Interviewer: The target is a putative transcriptional regulator from Synechococcus.

Target sequence: MKLDDLVTFKMLRQKVGISQERLGELLGVTRQTVSEWENGKSMPTLNPVEMQRLCQILNCTLPELVEALENIKRIHRQ

Starting nanobody: QVQLVEYGGGSVQAGGYLRLSCVASGSTSNINLMGWYRQAPGKERELVASIIGDIILNYADSVKGRFTISRDNAKNTVYLQMNSLKPEDTAVYYCAARERGPYGPRYWGQGTQVTVSS

Designer: None of these binders has been made or tested; all structures and binding effects are predictions.

Interviewer: Does the binder mutant Leu33Phe/Ile56Pro/Pro102Ala bind more tightly or more loosely than our first reference, the starting design?

Designer: Far more loosely, by prediction. Originally, Leu33 rests on target Val16, Ile56's backbone hydrogen-bonds to target Arg22, and Pro102 lies against target Val7 and Glu64. The mutant has no reliable pose, and no single mutation can be blamed.

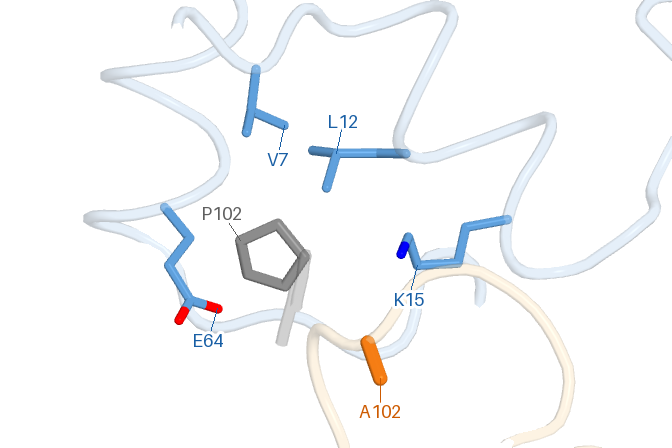
Pro102Ala overlaid on the earlier pose, with the old side chain gray, the new orange, and target Val7, Leu12, Lys15 and Glu64 blue. Each close-up shows one of several predicted models, with close polar atoms joined by dashes; the discussion ignores those that don't recur across predictions.

Interviewer: Should we expect Pro102Asp alone to improve the binder?

Designer: No, expect a decline. Besides packing, the proline hydrogen-bonds through its backbone to target Lys15. Aspartate's placement is uncertain, but its negative charge probably suits neither the target's nonpolar Val7 nor its acidic Glu64.

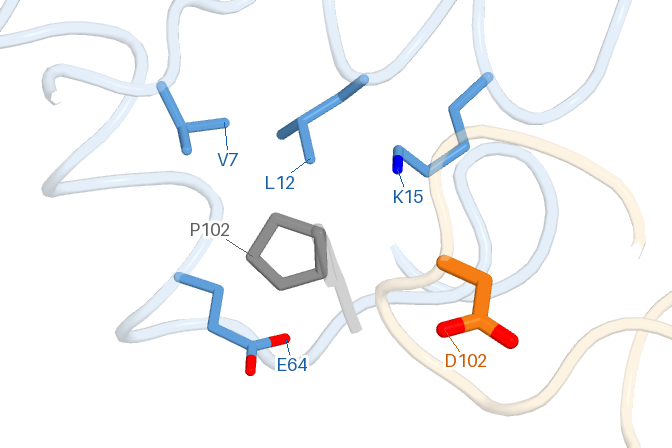
Pro102Asp overlaid on the earlier pose, near target Val7, Lys15 and Glu64.

Interviewer: Gain, loss or no change from Asn58Arg/Pro102Leu?

Designer: Essentially no predicted change, so the reference stays. Arg58 loses asparagine's hydrogen bond to target Gly17's backbone. Leu102 keeps proline's contacts and adds a backbone bond to target Glu64. Elsewhere, binder Asn32 gains a bond while Arg100 and Tyr103 lose packing, so the effects may cancel.

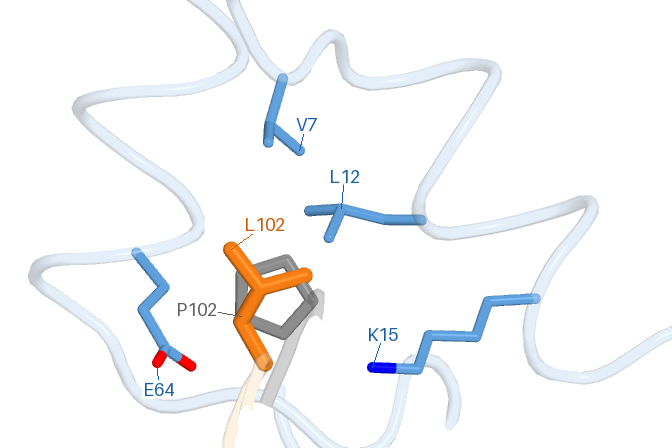
Pro102Leu near target Val7, Lys15 and Glu64.

Interviewer: Is binding tighter or looser with Leu57Tyr/Arg98Glu/Glu99Asn?

Designer: Much looser in the model. The original residues contact target Ile18, Lys15 and Asn59, respectively. Without a dependable pose for the mutant, the cause remains unclear.

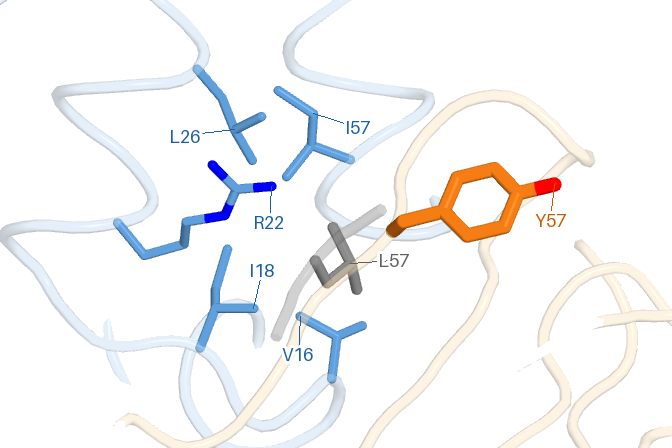
Leu57Tyr near target Ile18 and Arg22.

Interviewer: Would Leu57Trp/Pro102Val be an improvement?

Designer: No, a decline is expected. Tryptophan may be too bulky where leucine meets target Ile18, or valine may replace proline poorly against target Val7. The pose is too uncertain to tell.

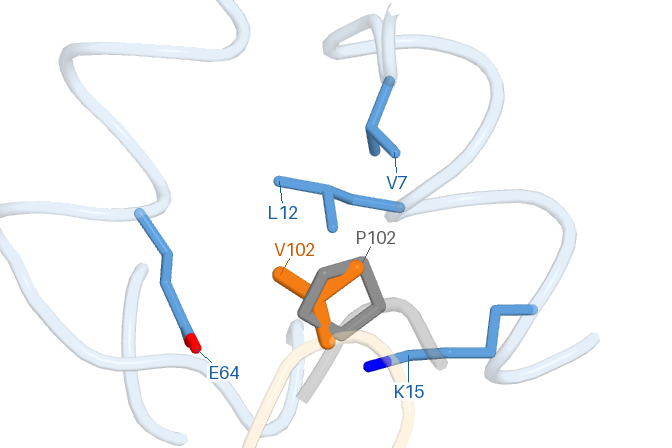
Pro102Val near target Val7, Lys15 and Glu64.

Interviewer: Gain or loss from Asn32Phe/Ile56Thr?

Designer: A large predicted loss, with no trustworthy pose. Asn32 only grazes target Gln56 and Asn59, and binder Ile56 holds target Arg22 through its backbone, so the old contacts explain little.

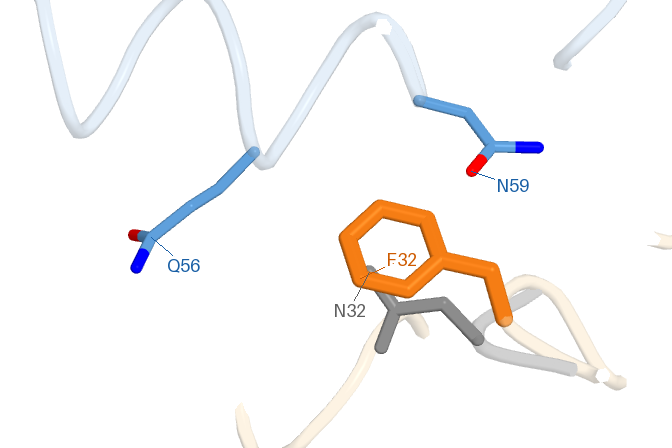
Asn32Phe near target Gln56 and Asn59.

Interviewer: Does Arg98Leu/Tyr103Phe tighten or loosen binding?

Designer: It tightens predicted binding and becomes the reference. Arg98 sits close to target Lys15, positive against positive. Leucine packs against both Lys15 and neighboring Val16, while binder Gly104 and Arg106 gain hydrogen bonds to that lysine. Phe103 retains the contact with target Val7. Relief of repulsion is a plausible reason, though neither mutation is isolated.

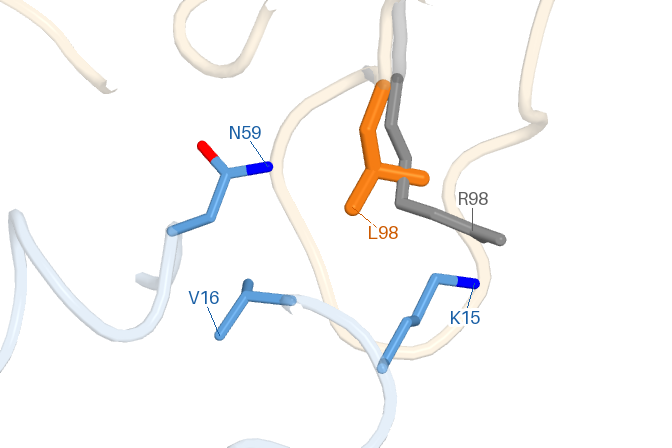
Arg98Leu near target Lys15, Val16 and Asn59.

Interviewer: If we introduce Ile52Val, should the binder improve?

Designer: Yes, improvement is expected, and it carries forward. One carbon smaller, valine stays against target Ile57 and trades target Asn59 for Gln56. It may fit this spot better, even though binder Pro102 loses its bond to target Lys15.

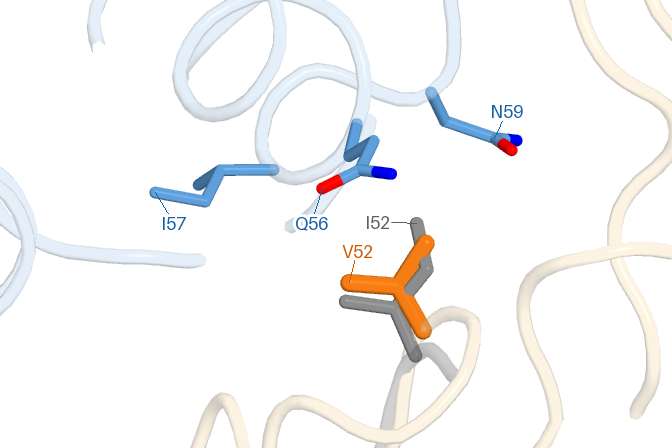
Ile52Val near target Gln56, Ile57 and Asn59.

Interviewer: Gain, loss or no change from Thr28Ile/Arg100Gln/Pro105Gly?

Designer: A predicted gain, giving a new reference. Arg100 at this stage touches target Cys60; glutamine touches Asn59 too. Binder Leu98 gains a backbone bond to that asparagine, and Pro102 recovers its bond to target Lys15. Positions 28 and 105 make no lasting contact before or after. Glycine might let the CDR3 loop settle, but the credit cannot be divided.

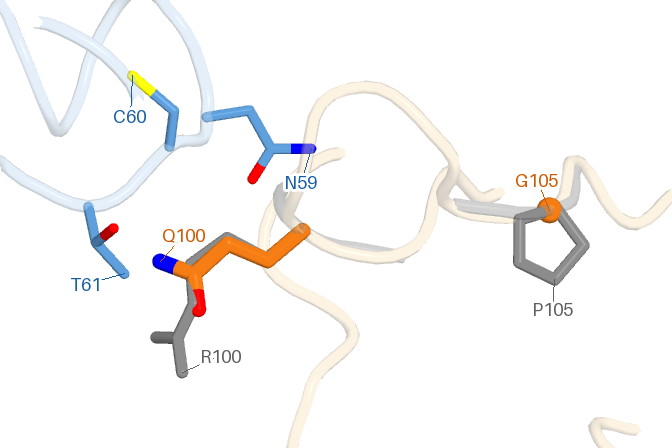
Arg100Gln/Pro105Gly with target Asn59, Cys60 and Thr61.

Interviewer: Does Leu57Val/Asn58Arg hold the target more tightly or more loosely?

Designer: Far more loosely, the model suggests. Both positions keep their contacts with target Gly17, Ile18 and Arg22, while binder Pro102 loses its bond to target Lys15. That hardly explains so large a drop.

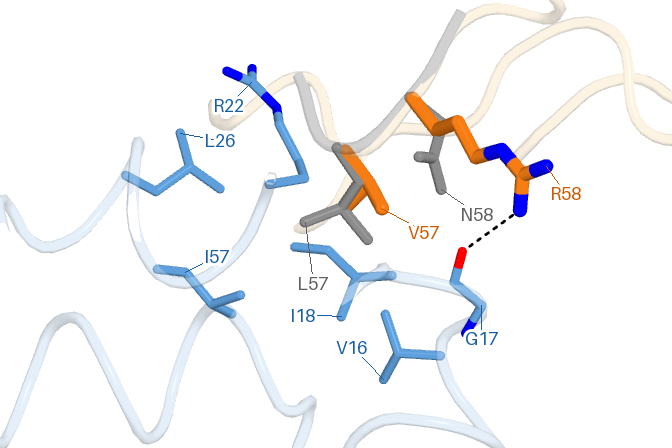
Leu57Val/Asn58Arg near target Gly17, Ile18 and Arg22.

Interviewer: Should Gly53Leu/Gly104Thr improve on the reference?

Designer: No, expect a decline. Leu53 presses against target Gln56, which glycine only brushes, and Thr104 adds a side-chain hydrogen bond to target Lys15. However, binder Ile55 loses its packing against that glutamine, so the added bulk may disturb the existing fit.

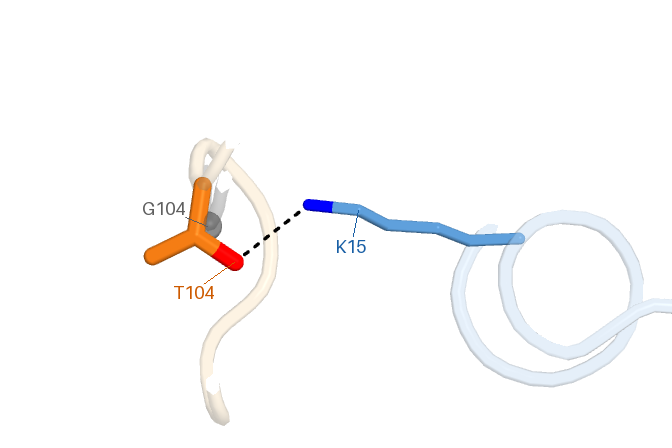
Gly104Thr beside target Lys15.

Interviewer: Is Asn58Ser/Glu99Tyr/Gly101Ser a gain, a loss or neither?

Designer: A large computed loss. The shorter Ser58 loses the bond to target Gly17, and Ser101 loses glycine's backbone-to-backbone bond with target Asn59. Tyr99 keeps its own backbone bond there. The broken bonds are the likely cost.

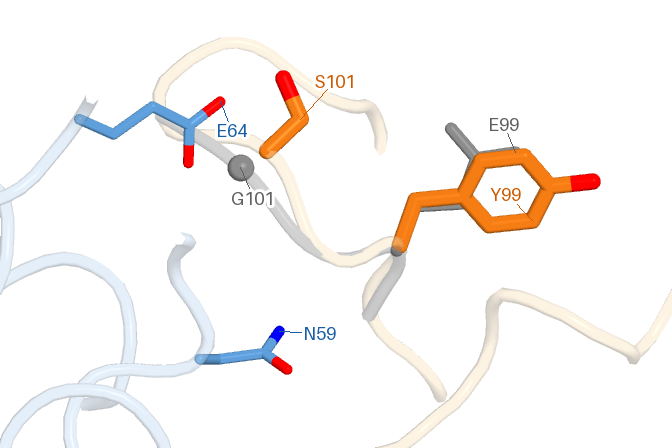
Glu99Tyr/Gly101Ser near target Asn59 and Glu64.

Interviewer: Tighter or looser with Gly101Ser/Gly104Tyr?

Designer: Predicted binding is much looser. Both new side chains hydrogen-bond to target Glu64, but the glycines' backbone bonds to target Asn59 and Lys15 vanish, along with binder Pro102's contacts. Glycine may allow a close approach that these residues prevent.

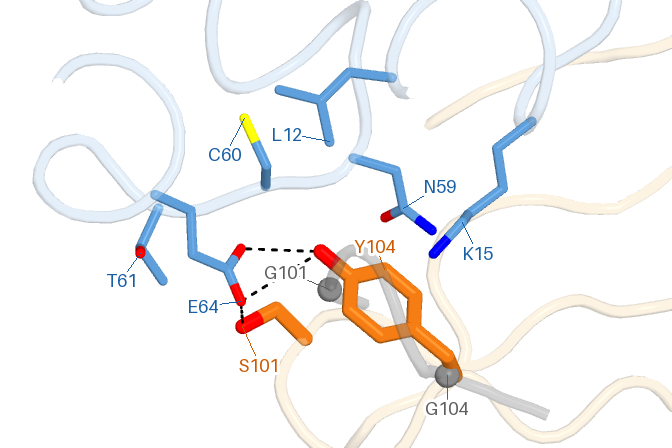
Gly101Ser/Gly104Tyr near target Lys15, Asn59 and Glu64.

Interviewer: Can we expect improvement from Ile56Val/Leu57Asn/Phe103Val?

Designer: No, expect a steep decline. The backbone bonds to target Arg22 survive, but polar Asn57 exchanges packing against target Ile18 for a bond to target Ile57's backbone. Val103 leaves target Val7, and binder Ile55 leaves target Arg53 and Ile57. The lost packing probably outweighs the new hydrogen bonding.

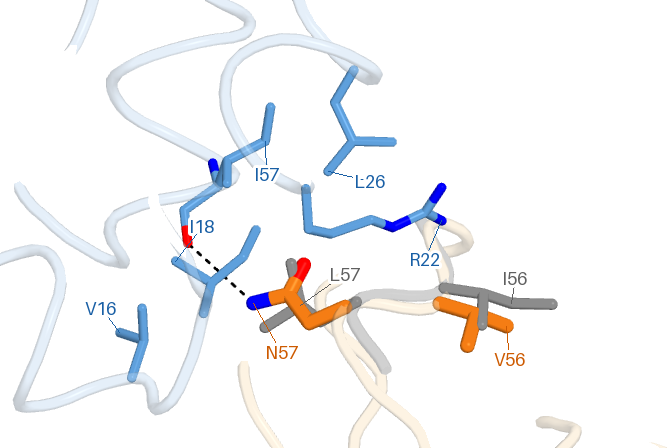
Ile56Val/Leu57Asn near target Ile18, Arg22 and Ile57.

Interviewer: Gain, loss or no change from Leu33Glu?

Designer: A predicted loss. Leucine nestles against target Val16 and Asn59, whereas glutamate scarcely reaches them. A charged group is probably a poor partner for the nonpolar valine.

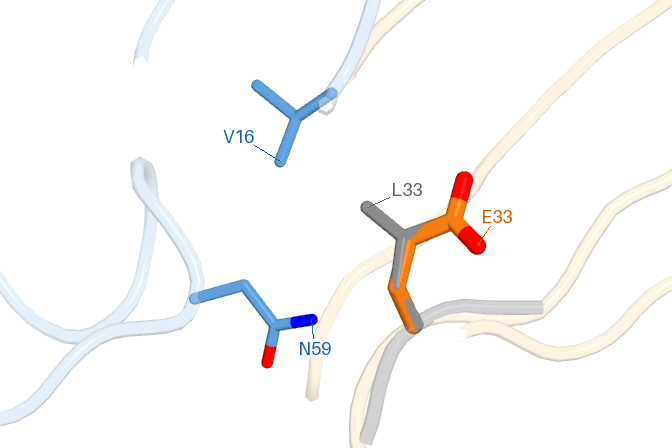
Leu33Glu near target Val16 and Asn59.

Interviewer: Does Leu33Phe/Gly101Asn bind more tightly or more loosely than the reference?

Designer: Much more loosely, as modelled. Phe33 keeps target Val16 but loses Asn59, and Asn101's backbone bonds to target Lys15 instead of Asn59. Releasing that asparagine at both positions may be responsible.

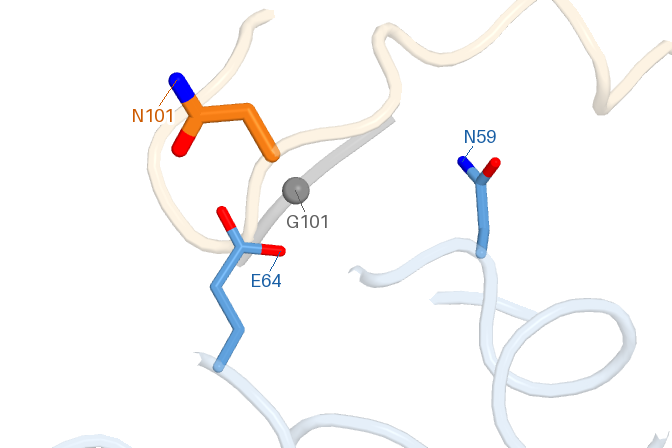
Gly101Asn near target Asn59 and Glu64.

Interviewer: Would the binder improve with Leu98Pro/Pro102Glu?

Designer: No, a large decline is expected. Pro98 loses leucine's packing against target Lys15 and Val16 and its backbone bond to target Asn59. Glu102 keeps none of proline's contacts, and binder Glu99 and Gln100 also let go. Proline's missing backbone NH at 98 and glutamate's repulsion from target Glu64 could both contribute.

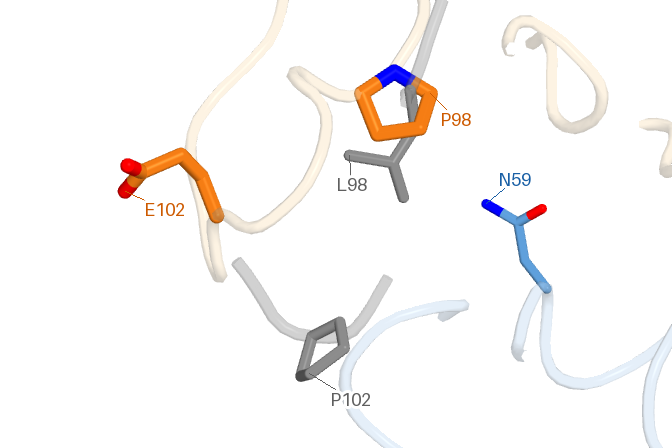
Leu98Pro/Pro102Glu with target Asn59, the old binder overlaid on the new pose.

Interviewer: Which design is best overall?

Designer: The one carrying Thr28Ile/Ile52Val/Arg98Leu/Arg100Gln/Tyr103Phe/Pro105Gly. It is predicted to bind far better than the start, with moderate confidence in its interface.

Final sequence: QVQLVEYGGGSVQAGGYLRLSCVASGSISNINLMGWYRQAPGKERELVASIVGDIILNYADSVKGRFTISRDNAKNTVYLQMNSLKPEDTAVYYCAALEQGPFGGRYWGQGTQVTVSS

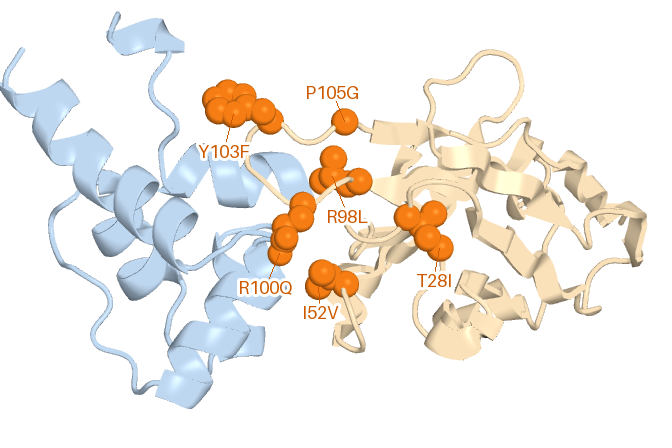
The final complex, target pale blue and binder pale orange, with side chains that differ from the start as orange spheres.

Interviewer: What does this target want from a binder?

Designer: The predictions favor nonpolar packing around backbone hydrogen bonds. In CDR1, that means Leu33 against target Val16. In CDR2, it means compact Val52 against target Gln56 and Ile57, Ile55 against those and target Leu26 and Arg53, and Leu57 against target Ile18. The backbone at binder positions 56 and 57 holds target Arg22, while Asn58 bonds to target Gly17.

In CDR3, they favor uncharged Leu98 beside target Lys15, Gln100 against target Asn59 and Cys60, and Pro102 and Phe103 on target Val7. Binder positions 98, 99 and 101 anchor target Asn59 through their backbones, while Gly104 and Arg106 hold target Lys15.

They disfavor acidic side chains at binder positions 33 and 102. Every mutant replacing Leu57, Gly101 or Gly104 also fares worse, though always with other mutations present, so keeping those residues is the safer choice.